# Side-chain replacements in a minibinder against Geomonas hemerythrin

The target was hemerythrin from Geomonas.

Target sequence: MAILLWEKRFEQGVPEFDGHHRHLVDLLNEVYRSAVNEDGSETVARVTRELLEYTRYHFQAEERAMVASGYPGLEEHRAEHRKFGEMIMAFWHELAAGGDISVDLLSFLGNWLFDHILLVDAEFCKTLPEAQRI

Starting binder sequence: QDLILEIFVELVLEMAREEGVPFDEEEAREAAEEYYEQMRERYIDRGRSDEEFEEVFSEYAPDFVKFLVPLLAVRLRR

Here is the predicted structure of the unmutated complex.
């Protein structure tokens, strides 16, 4: 059961980033299944922890690439990445207080995936020389 | 007022009916409008034009519908 199917047309041509984005879609679908099944405080907690780790490895990889290429939008991206991390931390605290975050988390992740991946990352990836695409 | 927005709203309502989502049509319309306007605001805030936003939104509107309708269904059950 999936709310979003990963498709080849979503790929940016940067294998590391495409792999990270695919993993985010997998996490989104886990939250969706948990919300539908109404059984998922443990699943949602695990996904939220994985999202905190996602902020570390994916954002660092993107920011390193932006630094290396001199991308003028670097500071704007850092601000967006910080905001994402702050939101995940807020979800984590709400969950720890006994809140049911599954629907709000699902909405947040879907919006992030479409906005960030399809719009923001695509614009950056177009600016990379082919030799920097790994 | 926006043709792309009105098309998107109608697509959301059509899919919700086809999937048998027990929705309040006004709530679903408001959710679709809010989704569109929030994405537009974020896109414009990044320095892109309304025309560029409309091209991208039109390209991915079916994907946005496929996401938003199941989300609406889950919200209504809660």

All structures and outcomes were predicted by computation, and none was measured experimentally.

## D63L, F67I and R78H

The starting design was the first template. Its D63, on helix 3, formed a salt bridge with target R9 and touched F10 and F114, while its F67 lay against target I3, L106, G110 and F114. The terminal R78 engaged target A35, D100, S102 and V103.

Computed binding went down sharply with these replacements. L63 reached only target L4, I67 kept only target G110, and H78 found no stable partner. Lost aromatic packing and lost charge pairing may both have contributed.

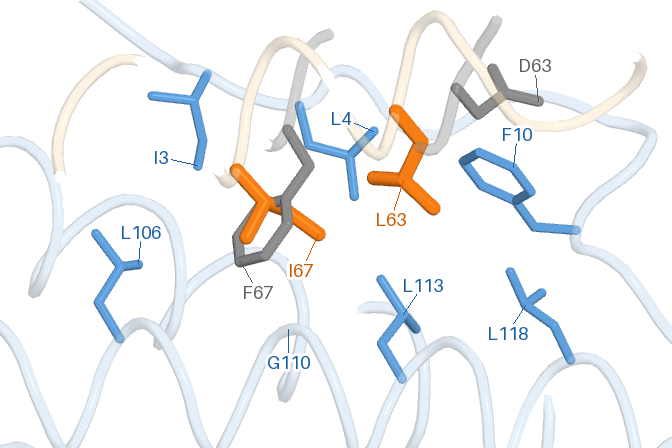
D63L and F67I, with old side chains in gray, new ones in orange, and target residues including L4, F10 and G110 in blue. The close-ups each come from a single predicted structure, whose polar contacts are dashed; the discussion ignores those that don't recur across predictions.

## E19L

Binder E19, on helix 1, had no persistent contact with the target. Its replacement was predicted to weaken binding. The leucine made no lasting contact either, so the interface offered no explanation.

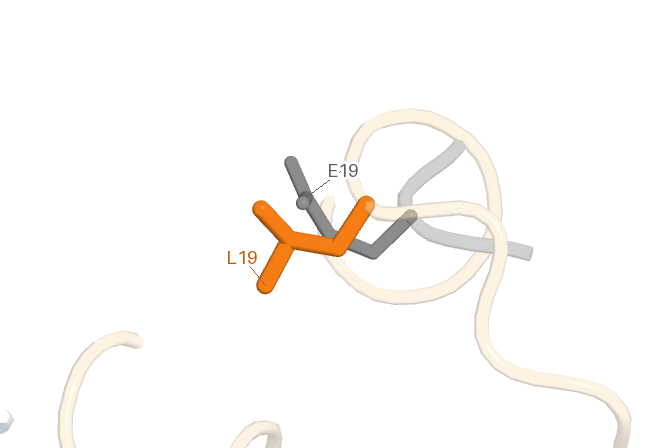
E19L, with no target residue near enough to draw.

## Y35V and L71H

Binder Y35, on helix 2, grazed target N111 and F114, and binder L71, on helix 3, rested on target L106 and S107.

Computed binding fell steeply, and the complex could not be modelled reliably. A polar histidine may have suited the surface around target L106 poorly, although its effect was not separated from that of the valine.

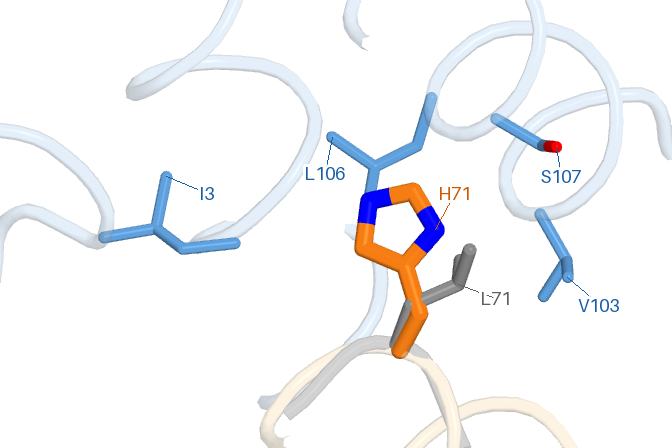
L71H with target I3, V103, L106 and S107.

## R42S, D45E and R46Y

On binder helix 2, R42 paired with target D115, D45 had no regular partner, and R46 paired with target E80 while touching V120.

The replacements lowered computed binding. S42 hydrogen-bonded to target D115 and Y46 leaned on target E80, but the salt bridges were gone and E45 remained unengaged. Removing positive charge opposite this acidic patch was the likely cost.

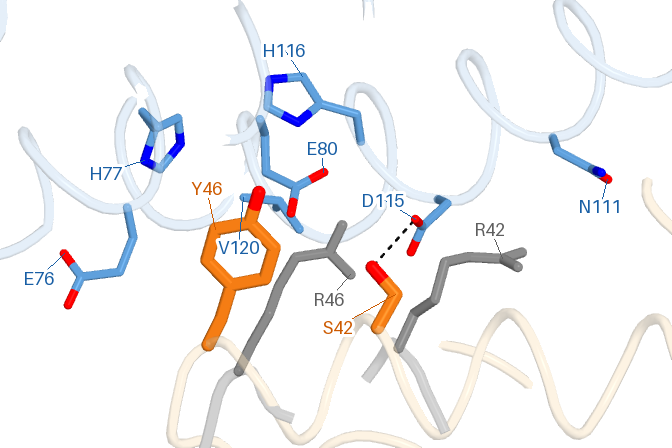
R42S and R46Y with target residues including E80, D115 and V120.

## Y35N, Y60V and R77V

Binder Y35 lightly touched target N111 and F114. On helix 3, Y60 packed against target L118, and R77 brushed target V36 and E38.

Predicted binding was essentially unchanged, and the template was retained. N35 hydrogen-bonded to target N111, V60 still met target L118, and V77 skimmed target E38. The preserved nonpolar contact may explain why a smaller residue at position 60 was tolerated.

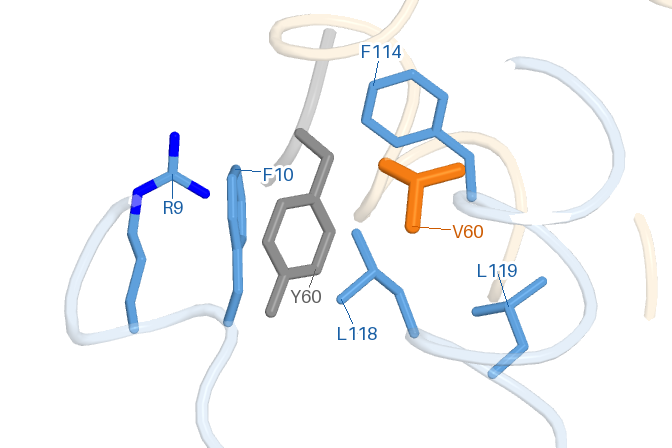
Y60V with target R9, F10, F114, L118 and L119.

## L3P, R42N and F64Y

Binder L3, on helix 1, made no sustained contact. R42 formed its salt bridge with target D115, and F64, on helix 3, lay against target F114.

Computed binding held about level, so the replacements were not adopted. P3 stayed unengaged, Y64 preserved the aromatic contact, and N42 hydrogen-bonded to target D115. Binder R46 took up a salt bridge with that aspartate, perhaps compensating for the missing arginine.

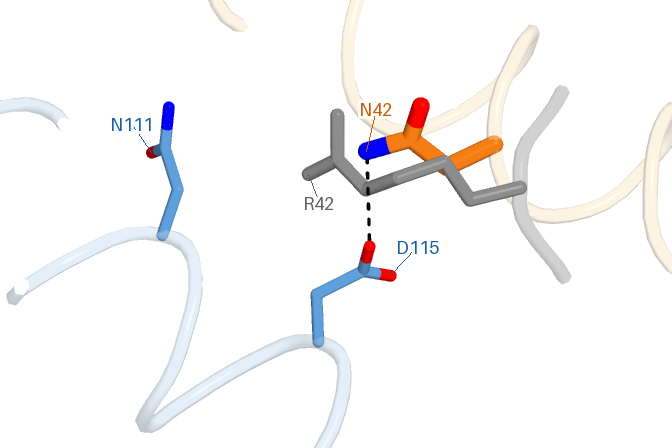
R42N with target N111 and D115.

## Y35F and M39K

These neighbours on binder helix 2 made only marginal contacts, Y35 with target N111 and F114, and M39 with target F114 and D115.

Computed binding went up, and the variant became the template. Both new side chains packed against target F114, and K39 added a hydrogen bond to target N111 and a salt bridge to D115. Binder R42 shifted its salt bridge to target E80, and R46 gained one with target E76. Lysine plausibly suited a site where an aromatic ring adjoined an acid, offering both a hydrocarbon stem and a charged tip, but neither replacement was tested alone.

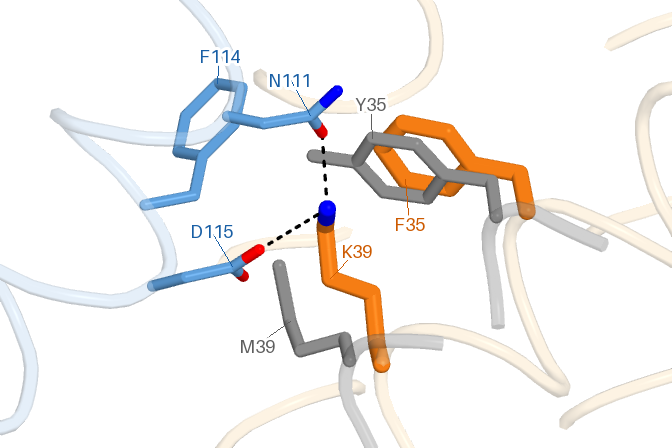
Y35F and M39K with target N111, F114 and D115.

## L76A

Binder L76, on helix 3, lacked a stable target contact. Alanine was predicted to strengthen binding and was carried forward. It had no partner either, but binder Y60 gained a hydrogen bond to the backbone of target R9, and F67 reached target L4. The benefit was presumably indirect, perhaps a small change in how the helix settled.

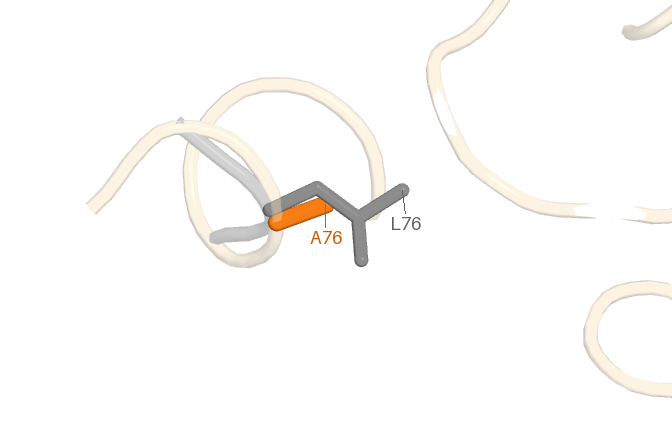
L76A, with no target residue within drawing range.

## R42K and V74L

Binder R42 now paired with target E80, hydrogen-bonded to the D115 backbone, and packed against D115 and L119. On helix 3, V74 only skimmed target Y32, V36 and V103.

Together the replacements reduced computed binding. L74 packed more fully against those residues and target A35, whereas K42 kept only its packing on target D115. The lost polar contacts may have outweighed the added hydrophobic ones.

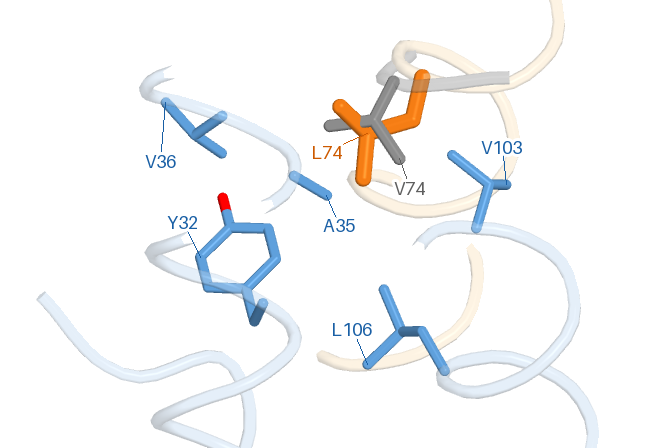
V74L with target Y32, A35, V36, V103 and L106.

## R48K, V56L and P70N

R48, in a binder loop, formed a salt bridge with target E123. On helix 3, V56 had no consistent contact in this template, and P70 sat against target I3 and Y32.

Predicted binding rose, and all three replacements entered the template. K48 kept the salt bridge and L56 remained unengaged. N70 retained proline's packing while hydrogen-bonding to target Y32 and the backbone of A2 and I3, and binder K66 gained contact with target I3 and L4. The amide's new bonds, which proline cannot supply, were the most evident explanation, though the trial did not isolate them.

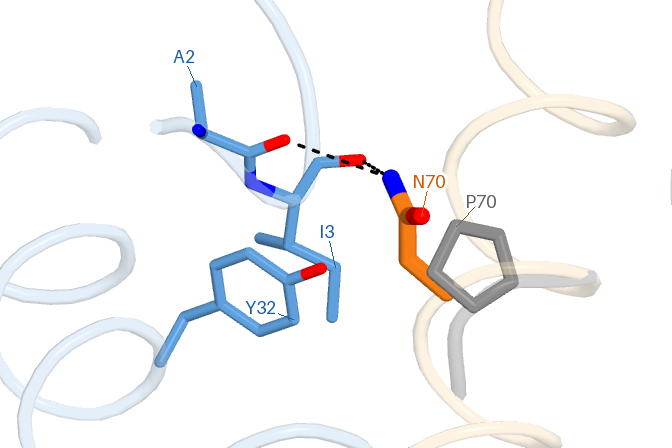
P70N with target A2, I3 and Y32.

## R46Q and F67Q

Binder R46 paired with target E76 and E123 and lay across L119 and V120. Binder F67 covered target I3, L4, L106, S107, G110 and F114.

A large drop in computed binding followed. Q46 kept the packing without the salt bridges, while Q67 touched only target G110 and hydrogen-bonded to N111. Glutamine apparently substituted poorly for the charge, the broad nonpolar ring, or both.

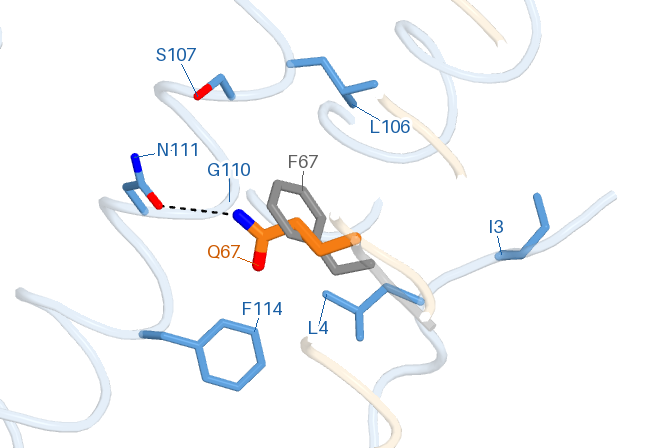
F67Q with target residues including I3, L106, G110, N111 and F114.

## E41A and R75A

Binder E41, on helix 2, had no lasting partner, and R75, on helix 3, touched target V103. Computed binding barely moved, and the template stood. A75 still reached that valine, suggesting that the contact needed neither length nor charge.

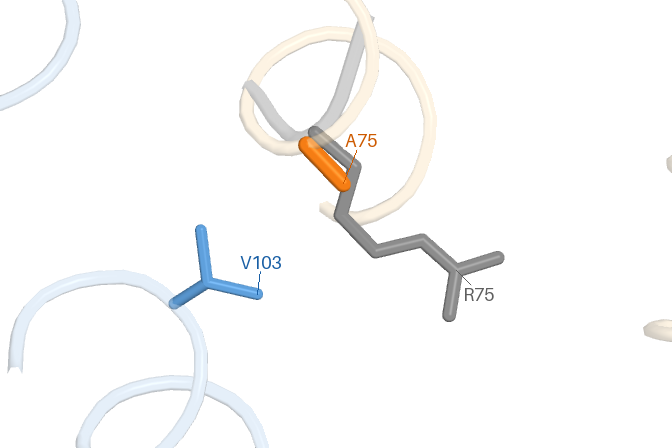
R75A with target V103.

## R42W, Y60H and R77G

Binder R42 engaged target E80 and D115, Y60 rested on target R9, F10 and L118, and R77 hydrogen-bonded to the backbone of target V36.

This combination was predicted to weaken binding greatly. W42 packed against target D115, L119 and V120 without arginine's polar bonds. H60 hydrogen-bonded to target R9 but left F10, and G77 lost the backbone bond. Added bulk seemingly could not offset these losses.

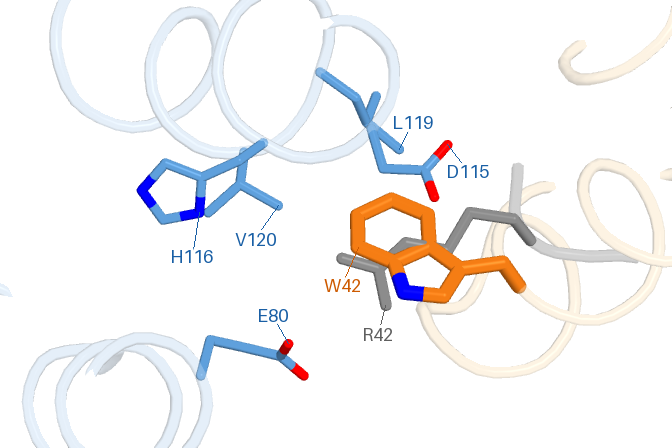
R42W with target E80, D115, H116, L119 and V120.

## Q38F, K39V and V74R

On binder helix 2, Q38 hydrogen-bonded to target D115, and K39 engaged target N111, F114 and D115. Binder V74 lay against target Y32 and L106.

Computed binding went far down, and no dependable arrangement of the complex emerged. Removing polar partners of target D115 and placing a charge on a nonpolar surface were both possible causes.

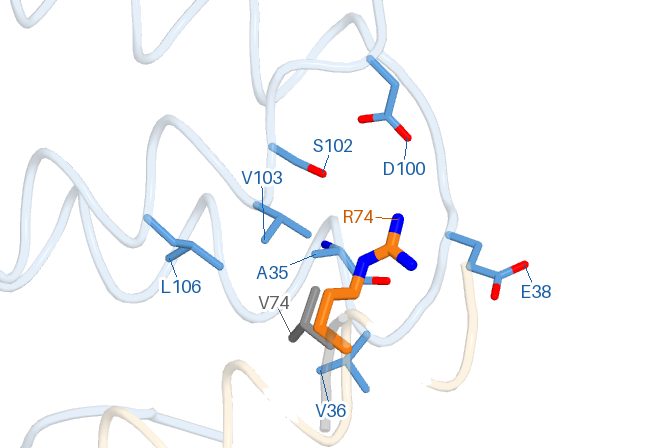
V74R with target residues including V36, V103 and L106.

## Y43L, D63E and R77E

Binder Y43, on helix 2, hydrogen-bonded to the backbone of target F114 and touched L119. D63 paired with target R9, close to E7, and R77 bonded to the backbone of target V36.

The variant showed much weaker predicted binding. L43 met target L118 without a hydrogen bond, E63 kept its salt bridge and packed more widely, and E77 sat near the like-charged target E38. The missing hydroxyl and the new repulsion probably contributed.

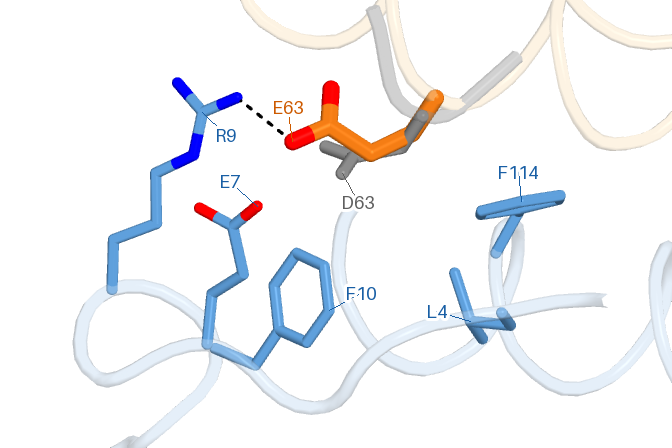
D63E with target L4, E7, R9, F10 and F114.

## K48N, Y60D and R78S

Binder K48 and R78 formed salt bridges with target E123 and D100, respectively, while Y60 packed against target R9, F10 and L118.

Computed binding declined markedly. N48 and S78 lost those bridges, and D60 exchanged its packing for a salt bridge with target R9. That new pairing appeared insufficient to repay the combined losses.

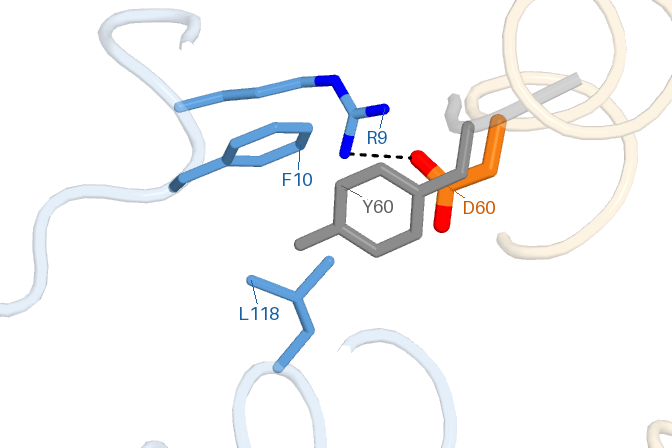
Y60D with target R9, F10 and L118.

## The design carrying Y35F, M39K, R48K, V56L, P70N and L76A

The last template was the best design overall, with a confidently modelled interface and far stronger predicted binding than the start.

Final binder sequence: QDLILEIFVELVLEMAREEGVPFDEEEAREAAEEFYEQKRERYIDRGKSDEEFEELFSEYAPDFVKFLVNLLAVRARR

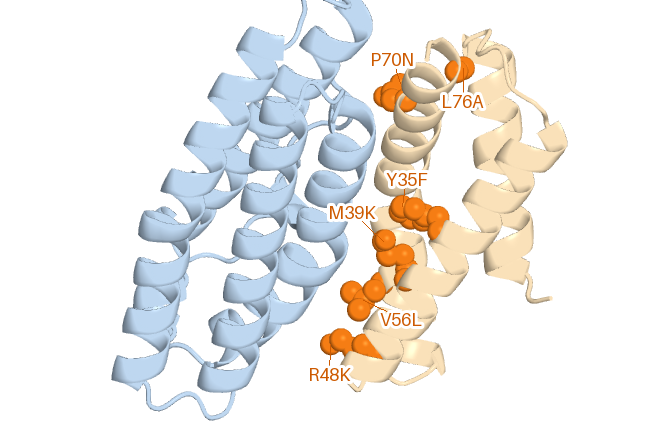
The final complex, with the target in pale blue, the binder in pale orange, and side chains that differ from the start as orange spheres.

Along binder helix 2 and the following loop, the predictions favored positive side chains facing target E76, E80, D115 and E123: lysine at 39, arginine at 42 and 46, and either at 48. Beside them, F35 supplied packing on target F114, and Q38 and Y43 supplied hydrogen bonds.

On binder helix 3, they favored aromatic residues at 64 and 67 against target F114, nonpolar packing at 60 against target L118, and aliphatic residues at 71 and 74 near target L106. The preferred design also placed asparagine at 70 beside the target's N-terminal backbone, aspartate at 63 opposite target R9, and a terminal arginine opposite target D100.

The predictions disfavored variants that stripped positive charge from the helix 2 face, replaced the ring at 67, put polar residues at 71 or 74, or introduced acids at 60 or 77. These changes were all made in combination with others, so the advice for any single position remains an inference.